The target is a DUF4178 domain-containing protein from Micromonosporaceae.

Target sequence: MDMLIGCRLAAVTRLAWHWPGDPVDLTTGPVHLVVDDGRGLLFDGRSDWSLTIVPTDPGDEGWRSAYDYGYDGGRWVGRDASGEEPFASVIAGVLSGWNPEHDEVGQLVGGTLHVGDRAVRLGLWEGEVISYAAGRG

Starting minibinder: MTIIEFFAKVVAENETQAKLLGLILKLEADKGKEDGDEDPIELYEAYKEFIEDYRKNKDEYRRRYAQ

Computed backbone of the complex, before any changes:
Amino acid sequence: MDMLIGCRLAAVTRLAWHWPGDPVDLTTGPVHLVVDDGRGLLFDGRSDWSLTIVPTDPGDEGWRSAYDYGYDGGRWVGRDASGEEPFASVIAGVLSGWNPEHDEVGQLVGGTLHVGDRAVRLGLWEGEVISYAAGRG
Amino acid sequence: MTIIEFFAKVVAENETQAKLLGLILKLEADKGKEDGDEDPIELYEAYKEFIEDYRKNKDEYRRRYAQ
């Protein structure tokens, strides 16, 4: 996280589980942030419902392989979430901080990403990443 | 082997399998809600309760079941 402070947020990809014939639900699922030099961070839930944050190298899409599977006709799909809230409000801003949130046993379960003068909170709901604008309530 | 012992063995031994187990249980519970089948819904509730206990007692579960 600290190595990306001062970089400009360039893109956000969100992964969602998708059943054919249904709309893609973009309210939960892994989040991949990319800064303007191509470095990224993948936010996902671990099996114990803690948050993992994994750095990704410029131009390396290898992180996607963990989601390259299906079950009973459904599968993970990724799409550009840069134009969707809460990320649309912070795209092109400069990452200025990260305030982690820990649970009662000391595990990382979320945090607030500061981008310019705005913020996005990332958390977990039943082990899945959720996101929303911070400071609104 | 009880269902809780099965959850513990999967979750303590292999993260990839544990993630898949959690996903499948959730997806089957969602189907149960659509189909009116309470069995997968109740199973997922038991799994969620297990995960809450696992978080608080992770070292003990790993010592007991990760062999």

All structures and binding effects here are computed, so however plausible, they remain unmeasured predictions.

We begin with E15→Y + L23→M + I24→L in the binder's second helix, and predicted binding is greatly reduced. E15 hydrogen-bonds to target S47, including its backbone, whereas tyrosine reaches to target D44 and R46 instead. M23 loses target Y69, L24 stays on target Y71, and the whole binder shifts. Losing the S47 anchor is a plausible cause, though the mutations are not separated.

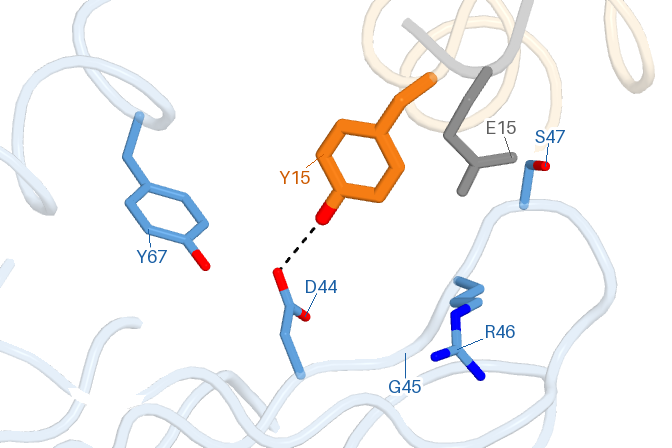
E15→Y near target D44, R46 and S47, with the old side chain gray, the new one orange and the target's residues blue. Throughout, dashed lines are the polar contacts of just the one model drawn; the text goes by what most predictions agree on, which may be fewer bonds.

K26→Y + Y54→L ranks far worse than the parent, still the starting design. Binder K26 only grazes target E128, while Y54, in the third helix, rests against target D48. The mutant has no reliable predicted placement, so we cannot say what replaces these contacts.

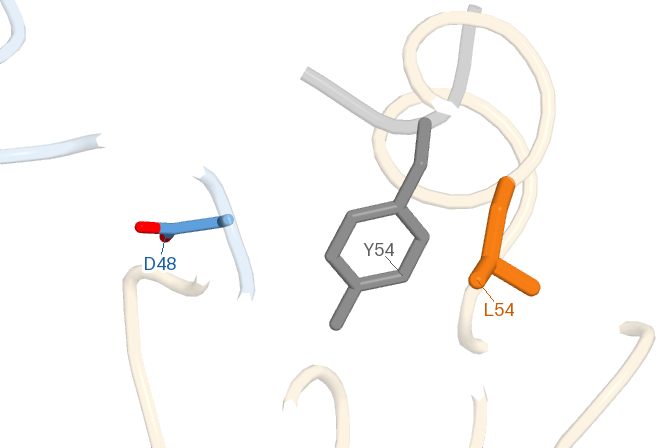
Y54→L beside target D48, with the mutant overlaid on the parent's pose.

L27→D + K58→N is predicted to be strongly deleterious, and its placement is also uncertain. In the parent, L27 lies against target W17, W19 and Y71, and K58 bonds to target D48 and Q107. Aspartate probably suits that aromatic patch poorly, particularly with acidic target residues nearby.

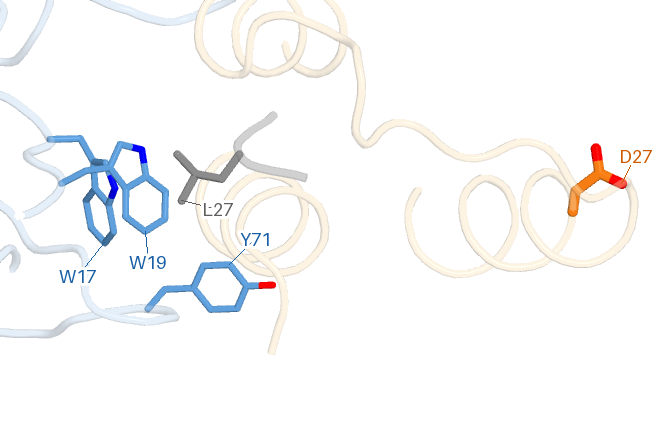
L27→D among target W17, W19 and Y71, with the mutant overlaid on the parent's pose.

With A18→G + L27→R, predicted binding is improved. Binder position 18 just brushes target S47 either way. R27 gives up target W17 and Y71 but keeps W19 and adds a salt bridge to D72. Arginine may fit because its long stem can lie on a ring while its charged tip reaches an acid. Both mutations pass into the new parent.

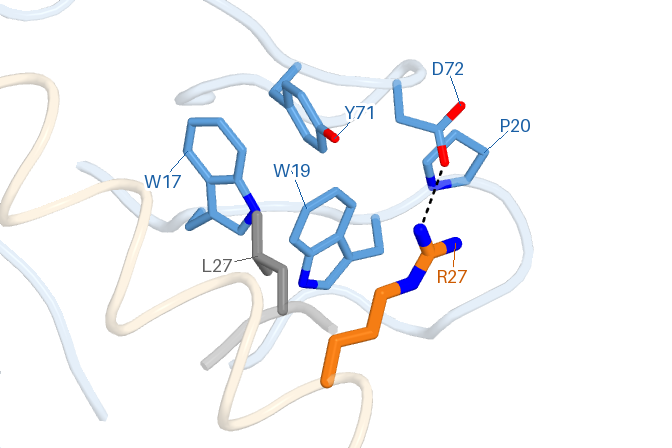
L27→R with target W17, W19, P20, Y71 and D72.

E15→P + Y47→S + R55→A is far inferior by the score. Proline loses the hydrogen bonds to target S47, and serine no longer reaches target W49. Alanine removes R55's salt bridge to target D103 and its hydrogen bonds to D48, W49 and Q107. With both helices losing contacts, no single mutation can be blamed.

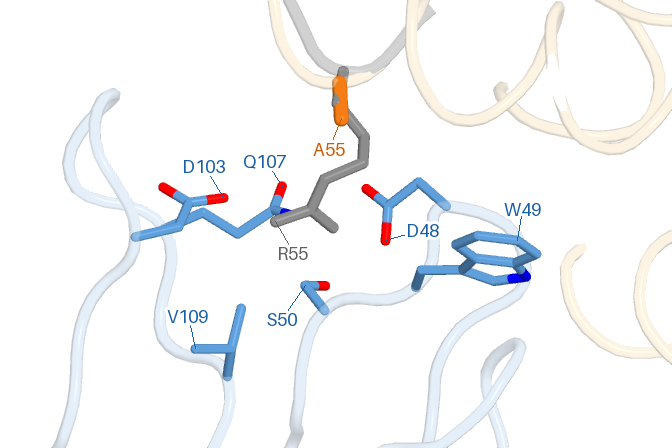
R55→A facing target D48, W49, D103 and Q107.

L20→P + I51→M + R55→V ranks much worse. Binder L20 sits against target W17, Y69 and Y71, while proline scarcely reaches Y69 and may distort the helix. M51 still covers target W49, but V55 loses arginine's polar bonds. Binder E15, though unchanged, also lets go of target S47.

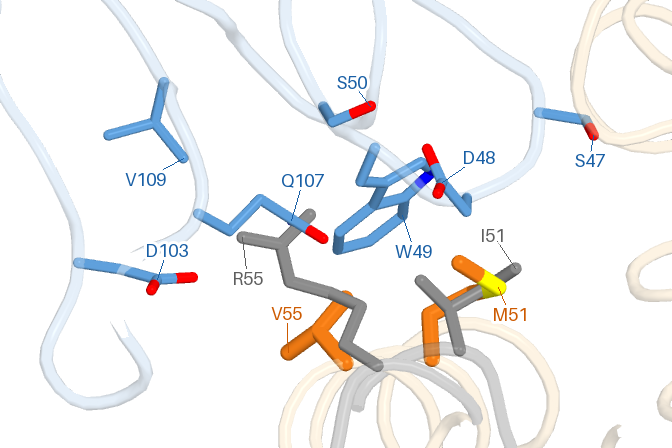
R55→V + I51→M near target D48, W49, D103 and Q107.

For Y47→S + K48→V, predicted binding is sharply reduced. Both binder residues originally lean on target W49, and K48 also pairs with target E126. Serine loses the ring, and valine keeps it but cannot form the salt bridge. This suggests that the site wants both nonpolar cover and a positive charge.

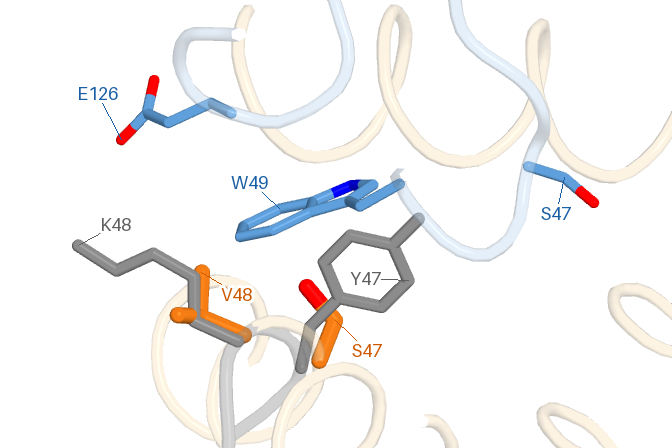
K48→V + Y47→S beside target W49 and E126.

E13→N + K26→R + P40→A is superior by the score. Binder positions 13 and 40 make no lasting target contact before or after. K26 by now forms a salt bridge with target E126; arginine keeps it, adds a hydrogen bond to that residue's backbone and lies against target W125. Its broad, flat tip is the likeliest explanation, although the other mutations could act through the fold. All three are carried forward, and in this new parent R27 pairs with target D22 and hydrogen-bonds to the backbone of target P20.

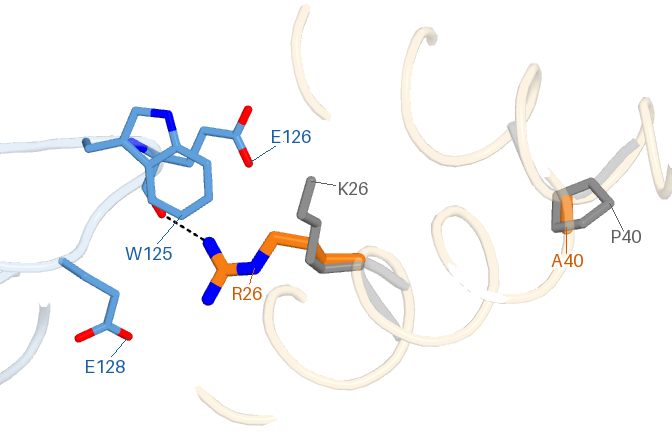
K26→R + P40→A, with target W125, E126 and E128.

L20→G + R26→F is predicted to be highly deleterious. Glycine abandons target W17, Y69 and Y71, and tends to loosen a helix. Phenylalanine retains target W125 but loses the bonds to E126, so ring contact alone seems unable to make up for these losses.

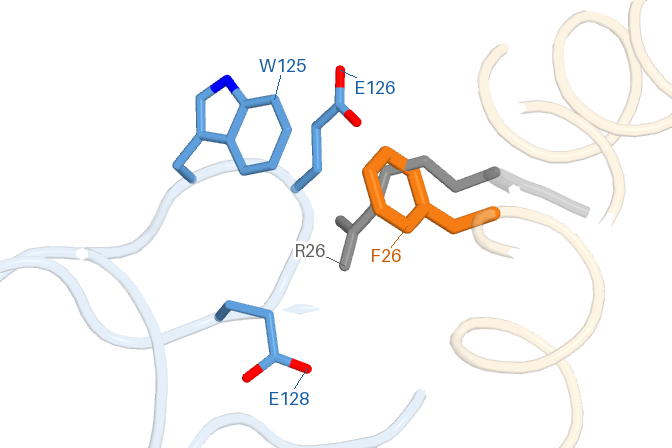
R26→F beside target W125, E126 and E128.

Y44→V + Y47→M ranks worse. Binder Y44 hydrogen-bonds to target E126, which valine hardly reaches, while M47 preserves the contact with target W49. The missing tyrosine hydroxyl at position 44 is a reasonable suspect.

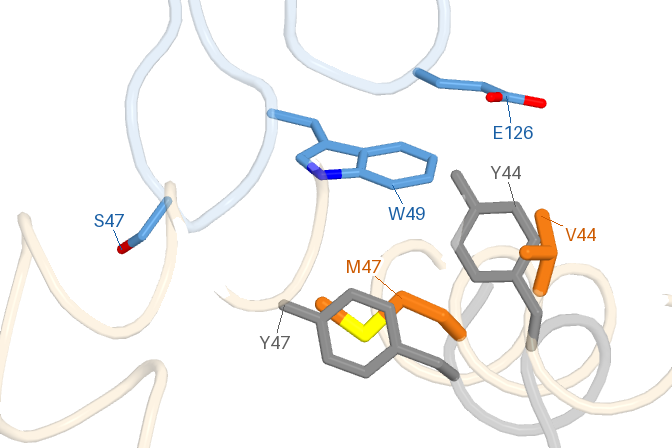
Y44→V + Y47→M near target W49 and E126.

I24→V + R55→K leaves predicted binding essentially unchanged, so the parent stays. Valine touches target W19 and Y71 just as isoleucine does. Lysine keeps the salt bridge to target D103 but loses the hydrogen bonds to the D48 and W49 backbone, which therefore appear dispensable.

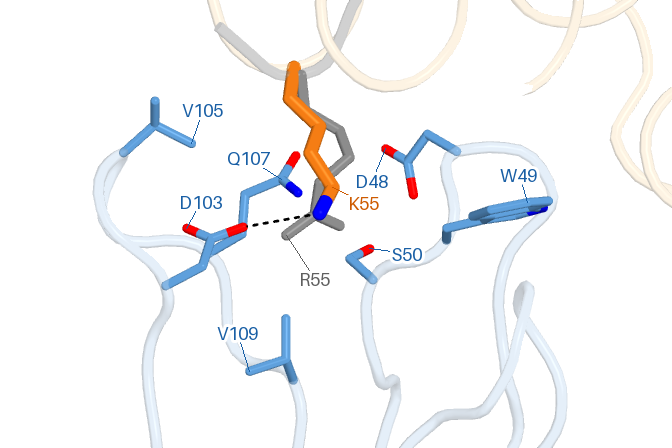
R55→K near target D48, W49, D103 and V105.

L20→V + K58→A is predicted to be neutral and is not kept. Valine loses target W17 but holds Y69 and Y71, apparently enough of the aromatic patch. Alanine removes the salt bridge to target D48 with no evident overall cost.

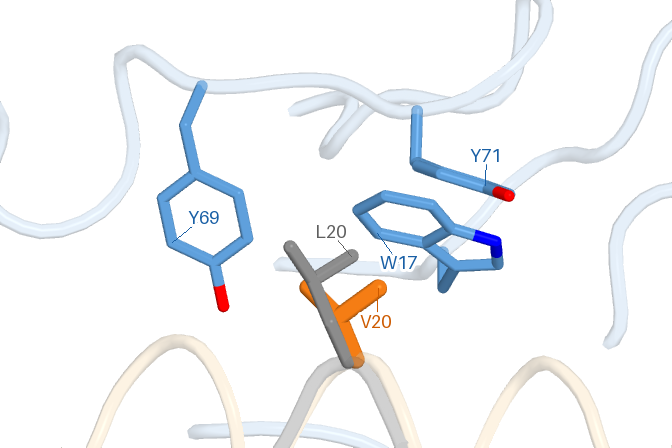
L20→V against target W17, Y69 and Y71.

R26→I + R27→D + R55→I is inferior by the score. Each binder arginine loses its salt bridge, to target E126, D22 and D103 respectively. The isoleucines offer only nonpolar contact, and D27, though still on target W19, puts a negative charge beside target D22. Repulsion there probably adds to the cost.

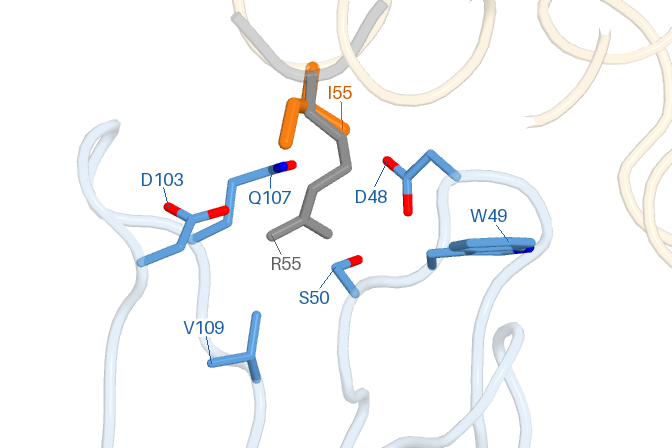
R55→I facing target D48, D103 and Q107.

With E15→H + L20→F + L23→M, predicted binding is reduced. Histidine hydrogen-bonds to target R46 and S47 but misses the S47 backbone. F20 keeps leucine's aromatic partners, and M23 adds target W76 to W17. The contacts offer little explanation, though the bulkier residues may fit less well.

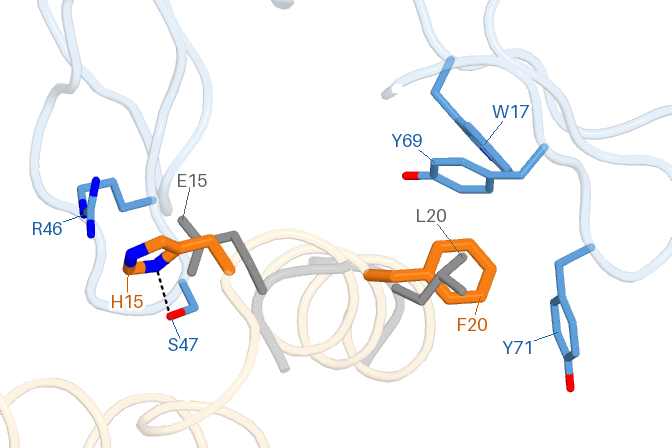
L20→F + E15→H with target W17, R46, S47, Y69 and Y71.

I24→M + R55→L ranks about level with the parent, which is retained. Methionine maintains the contacts with target W19 and Y71. Leucine rests on target D48 and Q107 without arginine's polar bonds, so even the charge at binder position 55 looks optional.

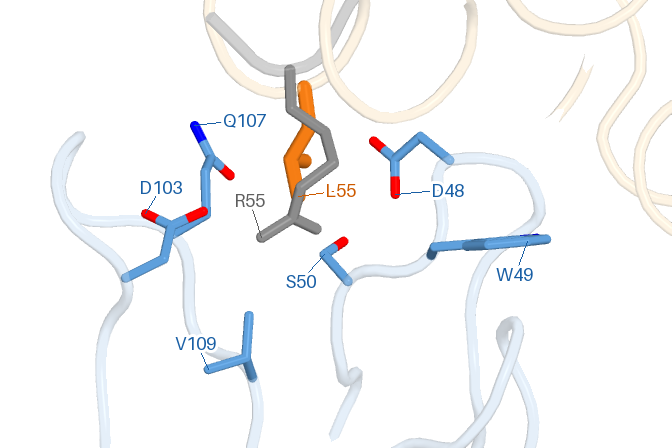
R55→L near target D48, D103 and Q107.

E15→R + L23→N + R55→L ranks far worse. R15 leaves target S47 and R46 for a salt bridge with D44, and N23 sets a polar amide against target W17. L55 makes the same contacts as in the previous mutant, where it is tolerated, so suspicion falls on binder positions 15 and 23.

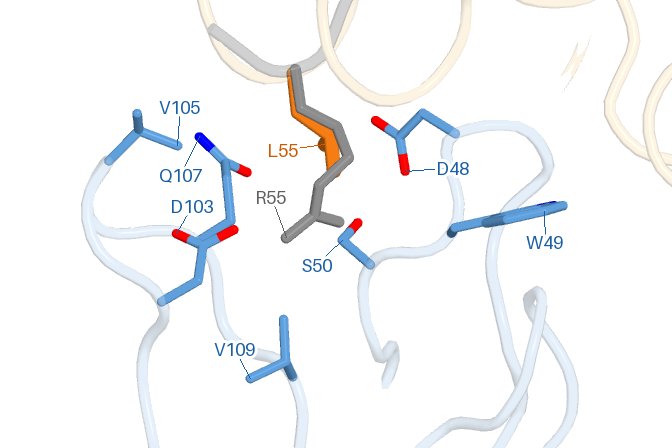
R55→L with target D48, D103, V105 and Q107.

For E15→D + I24→L + K56→T, predicted binding is about unchanged, and the parent stands. Aspartate preserves the hydrogen bonds to target S47 and adds a salt bridge to R46. L24 keeps target Y71 but not W19, and T56 loses the salt bridge to target E104. An acid at position 15 seems to serve at either length, and tolerance of L24 here suggests it is not the main problem in the first mutant.

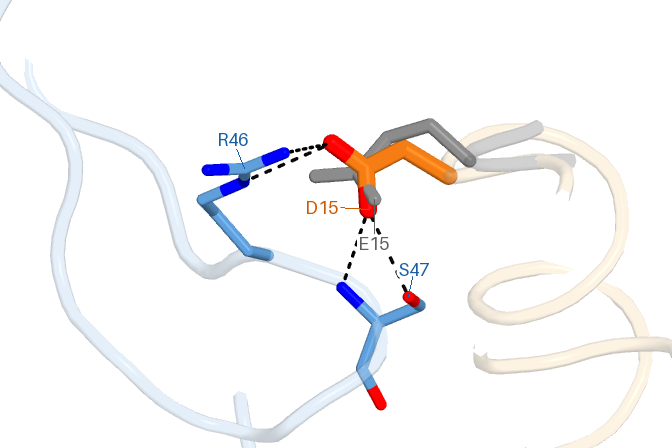
E15→D beside target R46 and S47.

The best design overall carries E13→N + A18→G + K26→R + L27→R + P40→A. It ranks far better than the start, and its interface is predicted with confidence.

Final sequence: MTIIEFFAKVVANNETQGKLLGLILRREADKGKEDGDEDAIELYEAYKEFIEDYRKNKDEYRRRYAQ

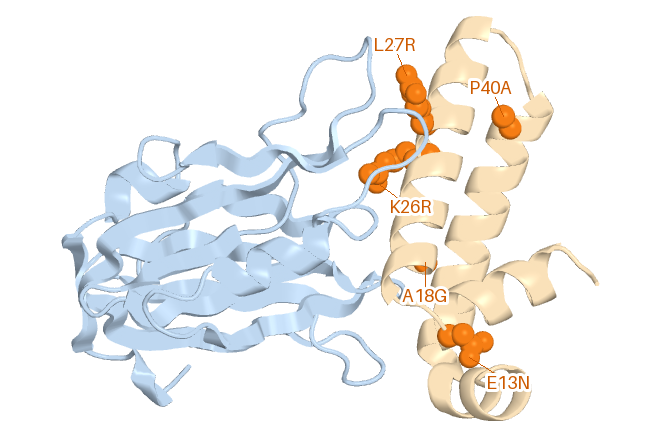
The final complex, with the target pale blue, the binder pale orange and side chains that differ from the start as orange spheres.

So what does this target want? Since every mutant combines changes, the preferences are inferences. On the binder's second helix, the predictions favor an acid at position 15 to hold target S47, with K19 reaching target D44 and the G45 backbone. They favor medium-sized aliphatic residues against the target's aromatic patch of W17, W19, Y69 and Y71: leucine or valine at 20, leucine at 23, and a freer choice at 24. Arginine is preferred at 26 and 27, where each touches a tryptophan and pairs with an acid.

On the third helix, the predictions favor keeping Y44 and K48 for target E126, and Y47 and I51 over target W49. Position 55 accepts arginine, lysine or leucine, although mutants with alanine, valine or isoleucine there rank worse, and the lysines at 56 and 58 each appear replaceable. The changes they disfavor are losing the acid at 15, proline or glycine at 20, aspartate at 27, and stripping away the side chains that meet target W49 and E126.